Replacements in a nanobody against a SpoU-type methyltransferase

The target was a tRNA/rRNA methyltransferase SpoU type domain-containing protein.

Target sequence: MPDVLRTARRVVVMESVNDHTNIGAIFRSAAALGMDAVLLSPDCADPLYRRSVKVSMGAVFSVPYARLDIWPQGLEAVREAGFRLLALTPGEKARSLDEVAPHRMDRVALMLGAEGAGLSRRALAAADEWVRIPMSHGVDSLNVGAAAAVAFYAVATGRPRE

Starting nanobody, numbered sequentially and not by an antibody scheme: EVQLVESGGGVVQPGRSLRLSCAASGFTLSDHDIFWVRQAPGKGLEWIGNIDPDGDTDFNPSLKSLVTISRDDSTNTLYLQMNSLRAEDTAIYYCAKEGEPDSTGGLEWHKPYWGKGTLVTVSS

A model of the two together, with the target as the first chain:
């Protein structure tokens, strides 16, 4: 098992995020909010592409990342490393992040999907839990970068345990 | 052995210019995207700019009018020219390149290769 997963407590997993601006924004938020690593599905955009570097303001250099060979089966290695897989989805079957209280969990892997389509059914089936960001005023979605930042704050280990 | 060695840092007065160097060995600079980044005391890494194999450059919009990047292929050396330096430009300056991916356990890990950095202090 790679040294990164051995010591990491908060990991981001992205499926089919193929917009370089969204990759850059997510990396910037991941670095700022204390995510330990980023894992990418095979079809995600390259974080070192210059638009992503520019948007992240260099955060791609601060957060280790890896691309999975096989999606979503490669997530089993993450589960075997002790991570609880939380799939971020707006569906009615998802529990509110407030109710799940993921900041209290030992090791969390937060799964994010593509803008619009979200996580695939196969990715959702691989998750241990489905979680959502509670919304107000009839709004039922956020831009993927904004959703990521909210979810990263909710899972962050820098918050008090208990 | 792959090495990146930054030099040219030091104490400089505000308003002055400074040129930093990044000497590469163990690989050819013009085969890679090479990045300049900096880290001010107590702050995170900030991207300054980069140069690609074709010599095309791109820059952090907040610094674009103050910096240029050039490469001398005959000496395998990259340069960062900084003008109109300000106190907030005090930082350790690094050059970096994309490292070779390390594939283990179904994961392809990507790690940048860094120089040791050179300190620039802008003070009166």
């Amino acid at each position: 098992m790679p040294d990164v997963l051995r010591t990491a407590r908060r990991v981001v997993v992205m499926e089919s995020v193929n917009d370089h601006t969204n990759i850059g924004a997510i990396f910037r938020s991941a670095a700022a909010l204390g995510m330990d690593a980023v894992l990418l599905s095979p079809d995600c955009a390259d974080p070192l592409y210059r638009r992503s570097v520019k948007v992240s303001m260099g955060a791609v250099f601060s957060v280790p990342y890896a691309r999975l060979d096989i999606w979503p089966q490669g997530l089993e290695a993450v589960r075997e490393a002790g991570f609880r897989l939380l799939a971020l989805t707006p569906g009615e079957k998802a529990r509110s992040l407030d109710e799940v209280a993921p900041h209290r969990m030992d090791r969390v892997a937060l799964m994010l999907g593509a803008e619009g389509a979200g996580l695939s059914r196969r990715a959702l089936a691989a998750a241990d839990e489905w979680v959502r960001i509670p919304m107000s005023h009839g709004v039922d979605s956020l831009n993927v970068g904004a959703a990521a930042a909210v979810a990263f704050y909710a899972v962050a280990t820098g918050r008090p345990r208990e | 052995e792959v090495q990146l060695v930054e030099s040219g840092g030091g104490v400089v007065q505000p308003g002055r210019s400074l040129r930093l160097s990044c000497a590469a060995s163990g690989f050819t600079l013009s085969d890679h995207d090479i990045f300049w980044v900096r880290q001010a005391p107590g702050k995170g890494l900030e991207w300054i700019g980069n140069i690609d194999p074709d010599g095309d450059t791109d820059f952090n919009p907040s610094l674009k009018s103050l910096v240029t990047i050039s490469r001398d292929d005959s000496t395998n050396t990259l340069y960062l020219q900084m003008n109109s330096l300000r106190a907030e430009d005090t930082a350790i300056y690094y050059c970096a390149k994309e490292g070779e991916p390390d594939s283990t356990g179904g994961l392809e890990w990507h790690k940048p290769y860094w120089g040791k950095g050179t300190l620039v202090t802008v003070s009166s």

All structures and binding outcomes here were computed, not measured.

The first candidate was G to E at position 106 in CDR3, where the glycine made a backbone hydrogen bond with target D69. It was predicted to bind about as well as the starting design, which remained the best design so far. The glutamate kept that bond and reached target G74, but a negative charge near D69 may have offset the added contact.

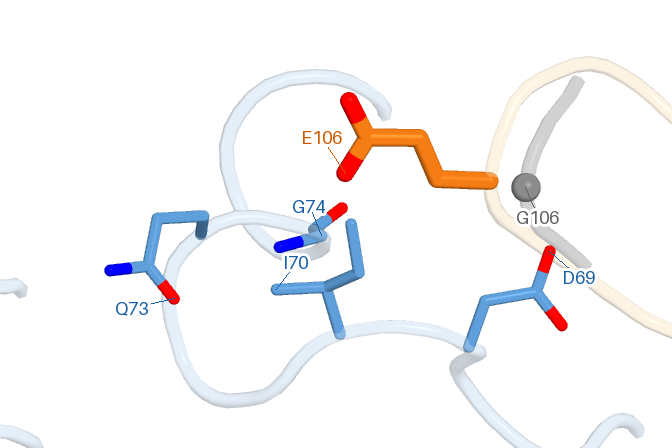
G to E at position 106, with the old side chain in gray, the new one in orange, and target D69, I70, Q73 and G74 in blue. In every panel, a dashed line is a polar contact in that particular model; only those that persist from model to model count as bonds in the text.

Next came W to L at position 109. This CDR3 tryptophan lay among target P2, V4, A37, L39, P64, Y65 and A66. The candidate was modelled as a far weaker binder and was dropped. It could not be placed reliably on the target, though leucine was plausibly too small for that broad, mostly hydrophobic patch.

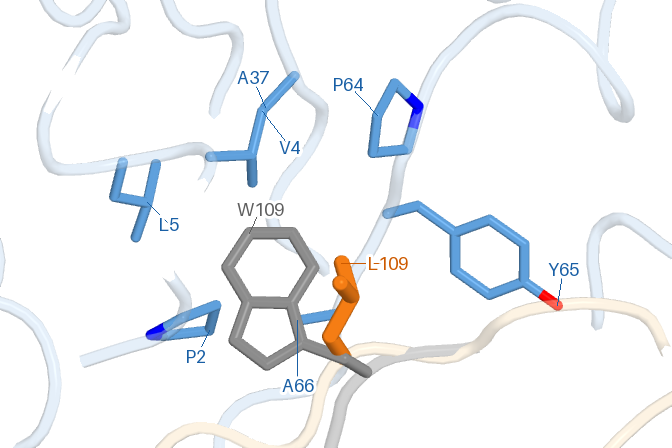
W to L at position 109, with target residues including V4, A37, P64 and Y65.

F to H at position 35 changed a CDR1 ring that rested on target V53 and F61. With this replacement, predicted binding was about as tight as before, so phenylalanine stayed. Histidine touched the same residues, and binder A96 also met target F61. A flat ring of similar size seemed sufficient, even a more polar one.

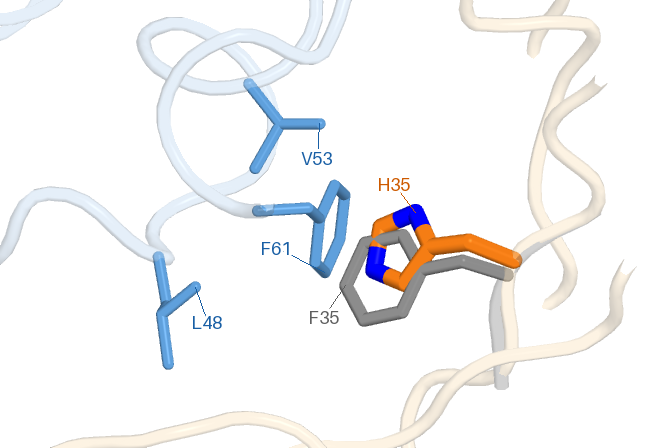
F to H at position 35, with target L48, V53 and F61.

W to M at position 109 again removed the tryptophan from the patch around target V4, A37 and P64. This candidate was predicted to underperform the best design so far and was set aside. No dependable binding arrangement emerged. Methionine is hydrophobic and flexible, but it probably could not stand in for the wide indole ring.

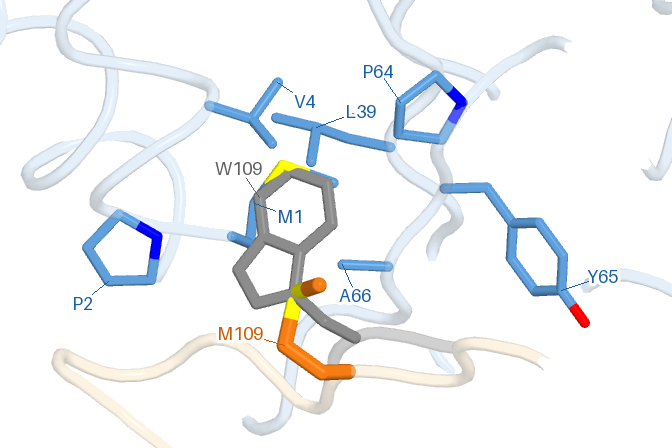
W to M at position 109, with target residues including V4, L39, P64 and Y65.

G to H at position 106 put a ring where only the backbone had bonded to target D69. The result was a stronger binder in the prediction, and it became the best design so far. Histidine preserved the backbone bond, added another hydrogen bond to D69, and settled against target D69, I70 and G74. Unlike glutamate, it can donate a side-chain hydrogen bond to a carboxylate, which may have helped in this setting.

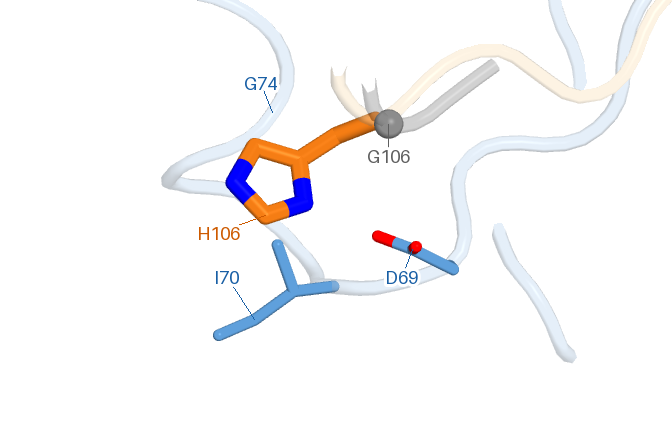
G to H at position 106, with target D69, I70 and G74.

D to E at position 102 lengthened a CDR3 side chain that leaned on target M1. Computed binding hardly changed, and the aspartate was retained. Glutamate only grazed M1, and a salt bridge between binder D58 and target R50 was lost. Neither contact appeared to be decisive.

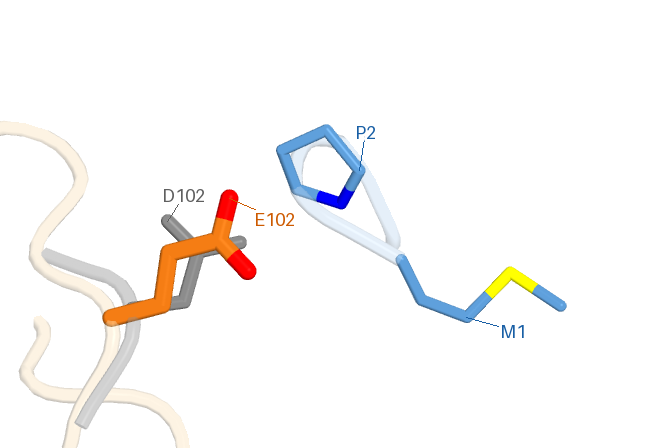
D to E at position 102, with target M1 and P2.

H to G at position 110 removed a CDR3 side chain that touched target L48 and Y65, at a residue whose backbone also bonded to that of Y65. The candidate was predicted to outperform the best design so far, so G110 was carried forward alongside H106. The backbone bond survived, while binder L107 gained contact with target A66 and binder P112 with target F61. Glycine's small size and flexibility may have let the loop seat more closely.

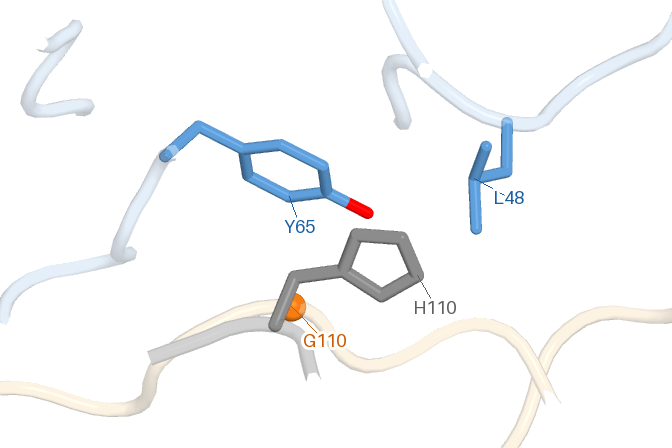
H to G at position 110, with target L48 and Y65.

W to F at position 109 offered a different aromatic ring where tryptophan now contacted target V4, A37, L39, P64, Y65 and A66. It was modelled as a much weaker binder and was not kept. Phenylalanine held on to A66 alone among these and otherwise met target M1 and P2. A like-charge approach between binder E108 and target D69 disappeared without rescuing the design. Together with leucine and methionine, this suggested that the patch needed tryptophan's particular size and shape.

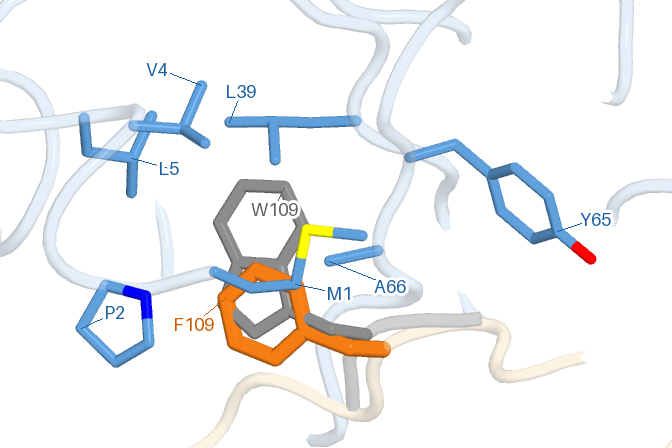
W to F at position 109, with target residues including M1, P2, V4 and A66.

F to W at position 35 enlarged the ring that by then sat against target R50, V53 and F61. With it, the nanobody was expected to bind less tightly, so F35 remained. Tryptophan kept V53 and F61 but traded R50 for target L48, and binder L107 picked up target L39. Since histidine had been tolerated, the extra bulk was the likely problem.

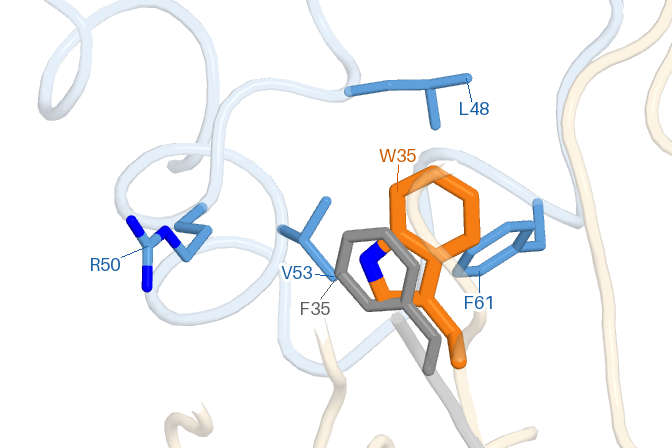
F to W at position 35, with target L48, R50, V53 and F61.

D to P at position 52 replaced a CDR2 aspartate that lay against target R50 and formed a salt bridge with it. In the prediction, this candidate fell far short of the best design so far and was discarded. Proline scarcely reached R50. Losing the charge pair was the simplest explanation, although proline's rigid backbone could also have strained the loop.

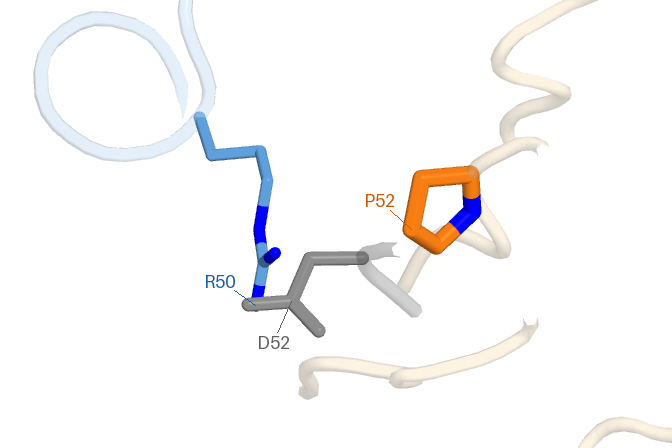
D to P at position 52, with target R50.

H to G at position 106 restored the starting residue, removing a side chain that hydrogen-bonded to target D69 and touched D69 and I70. It was computed to be a roughly equal binder, so H106 stayed. Only the backbone bond to D69 remained. The contacts did not explain why histidine had helped earlier yet was dispensable now; perhaps it mattered less once G110 was present.

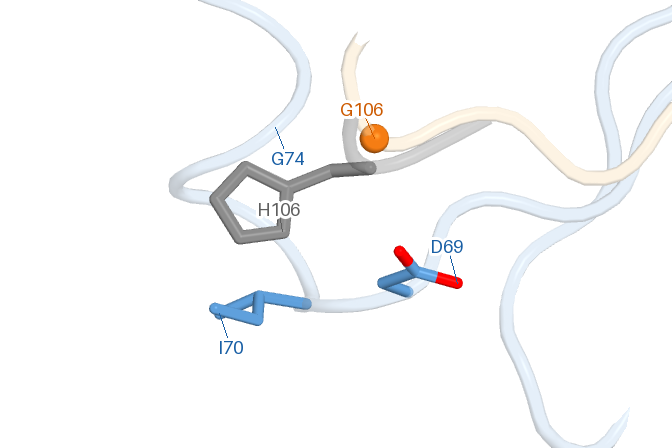
H to G at position 106, with target D69, I70 and G74.

D to Y at position 33 swapped a CDR1 aspartate beside target R50 for a neutral aromatic residue. Predicted binding became far less tight, and the replacement was rejected. Tyrosine still touched R50. Binder D56 gained a salt bridge to that arginine and binder L107 met target L39, while binder T104 lost target P2. These shifts did not account for so large a drop, but less negative charge or more bulk near the arginine might have.

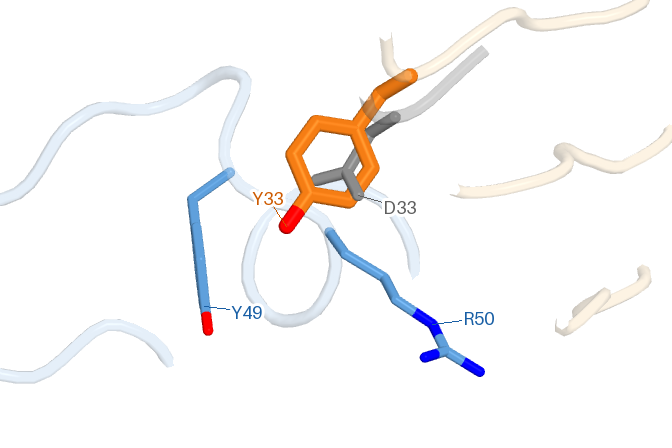
D to Y at position 33, with target Y49 and R50.

L to K at position 107 introduced a charge where the CDR3 leucine nestled against target L5, A66 and L68. The candidate was predicted to bind far more weakly than the best design so far, and leucine stayed. The modelled complex was too uncertain to give new contacts. Burying a charged amine among nonpolar side chains is generally costly, and that probably applied here.

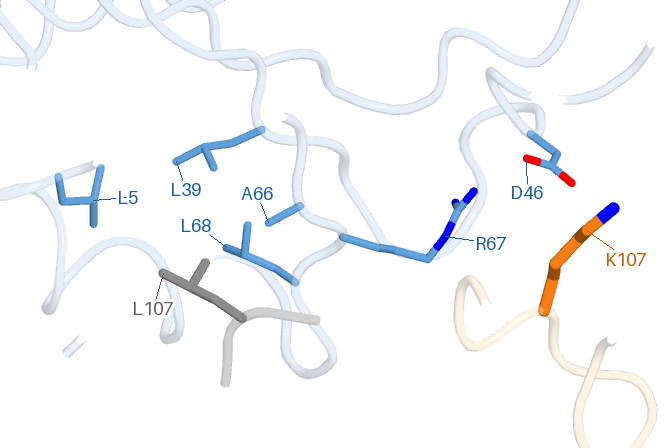
L to K at position 107, laid onto the earlier design's pose, with target residues including L5, A66 and L68.

T to L at position 104 altered a CDR3 residue in contact with target M1 and P2. The variant was an about equally effective binder in the model and was not adopted. Leucine touched only M1. As at position 102, contact with the very start of the target chain seemed to matter little.

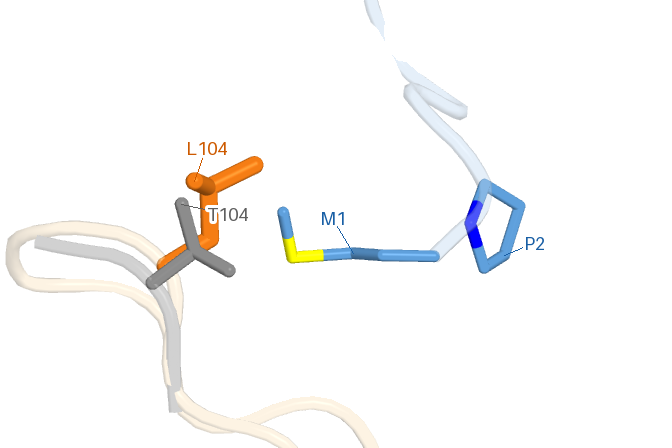
T to L at position 104, with target M1 and P2.

N to D at position 50 gave a negative charge to a CDR2 residue that only brushed target R50. With it, the nanobody was predicted to bind more tightly, and the replacement was kept. The aspartate pressed against R50 and formed a salt bridge, while binder D56 gained both a salt bridge and a backbone hydrogen bond to the same arginine. Target M57 gained a backbone bond with binder W47 and lost contact with binder P61. Added charge around the arginine, with almost no change in size, was the likely benefit.

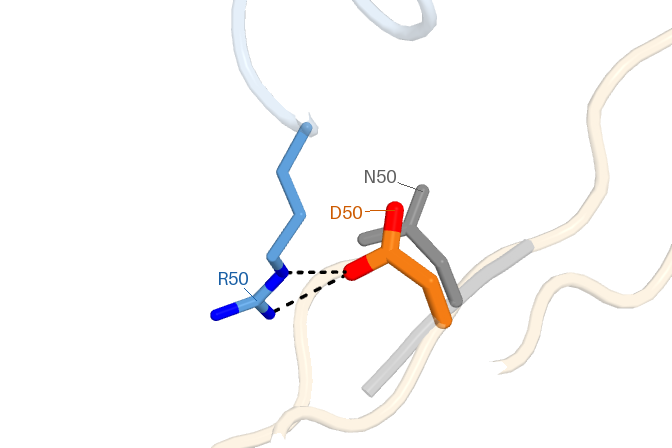
N to D at binder position 50, with target R50.

The best design overall combined N to D at position 50, G to H at position 106 and H to G at position 110. It was predicted to bind far better than the start, with a confidently modelled interface.

Final sequence: EVQLVESGGGVVQPGRSLRLSCAASGFTLSDHDIFWVRQAPGKGLEWIGDIDPDGDTDFNPSLKSLVTISRDDSTNTLYLQMNSLRAEDTAIYYCAKEGEPDSTGHLEWGKPYWGKGTLVTVSS

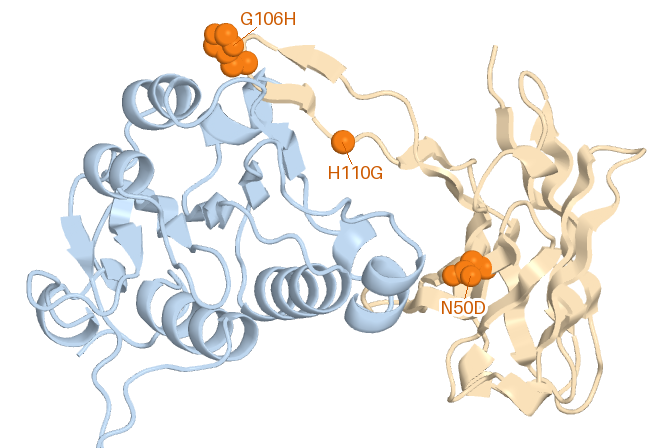
The whole final complex, with the target in pale blue, the binder in pale orange and the side chains that differ from the start as orange spheres.

The predictions favored small acidic residues around target R50, supplied by binder D33, D50, D52 and D56, with binder D58 pairing with target K54. On the hydrophobic surface, they favored tryptophan at binder position 109 and the nonpolar leucine at 107. Target V53 and F61 suited a modest ring at position 35, either phenylalanine or histidine. Binder V37, L45, W47, P112 and W114 also covered that area, but were never varied.

The favored CDR3 ran along the target, with backbone bonds from positions 106, 108 and 110 to target D69, R67 and Y65. Glycine was preferred over histidine at 110, the benefit of histidine at 106 appeared to depend on context, and 102 and 104 tolerated the replacements tried. The predictions argued against a smaller side chain at 109, lysine at 107, a bulkier ring at 35, and trading the aspartates at 33 and 52 for tyrosine and proline, respectively.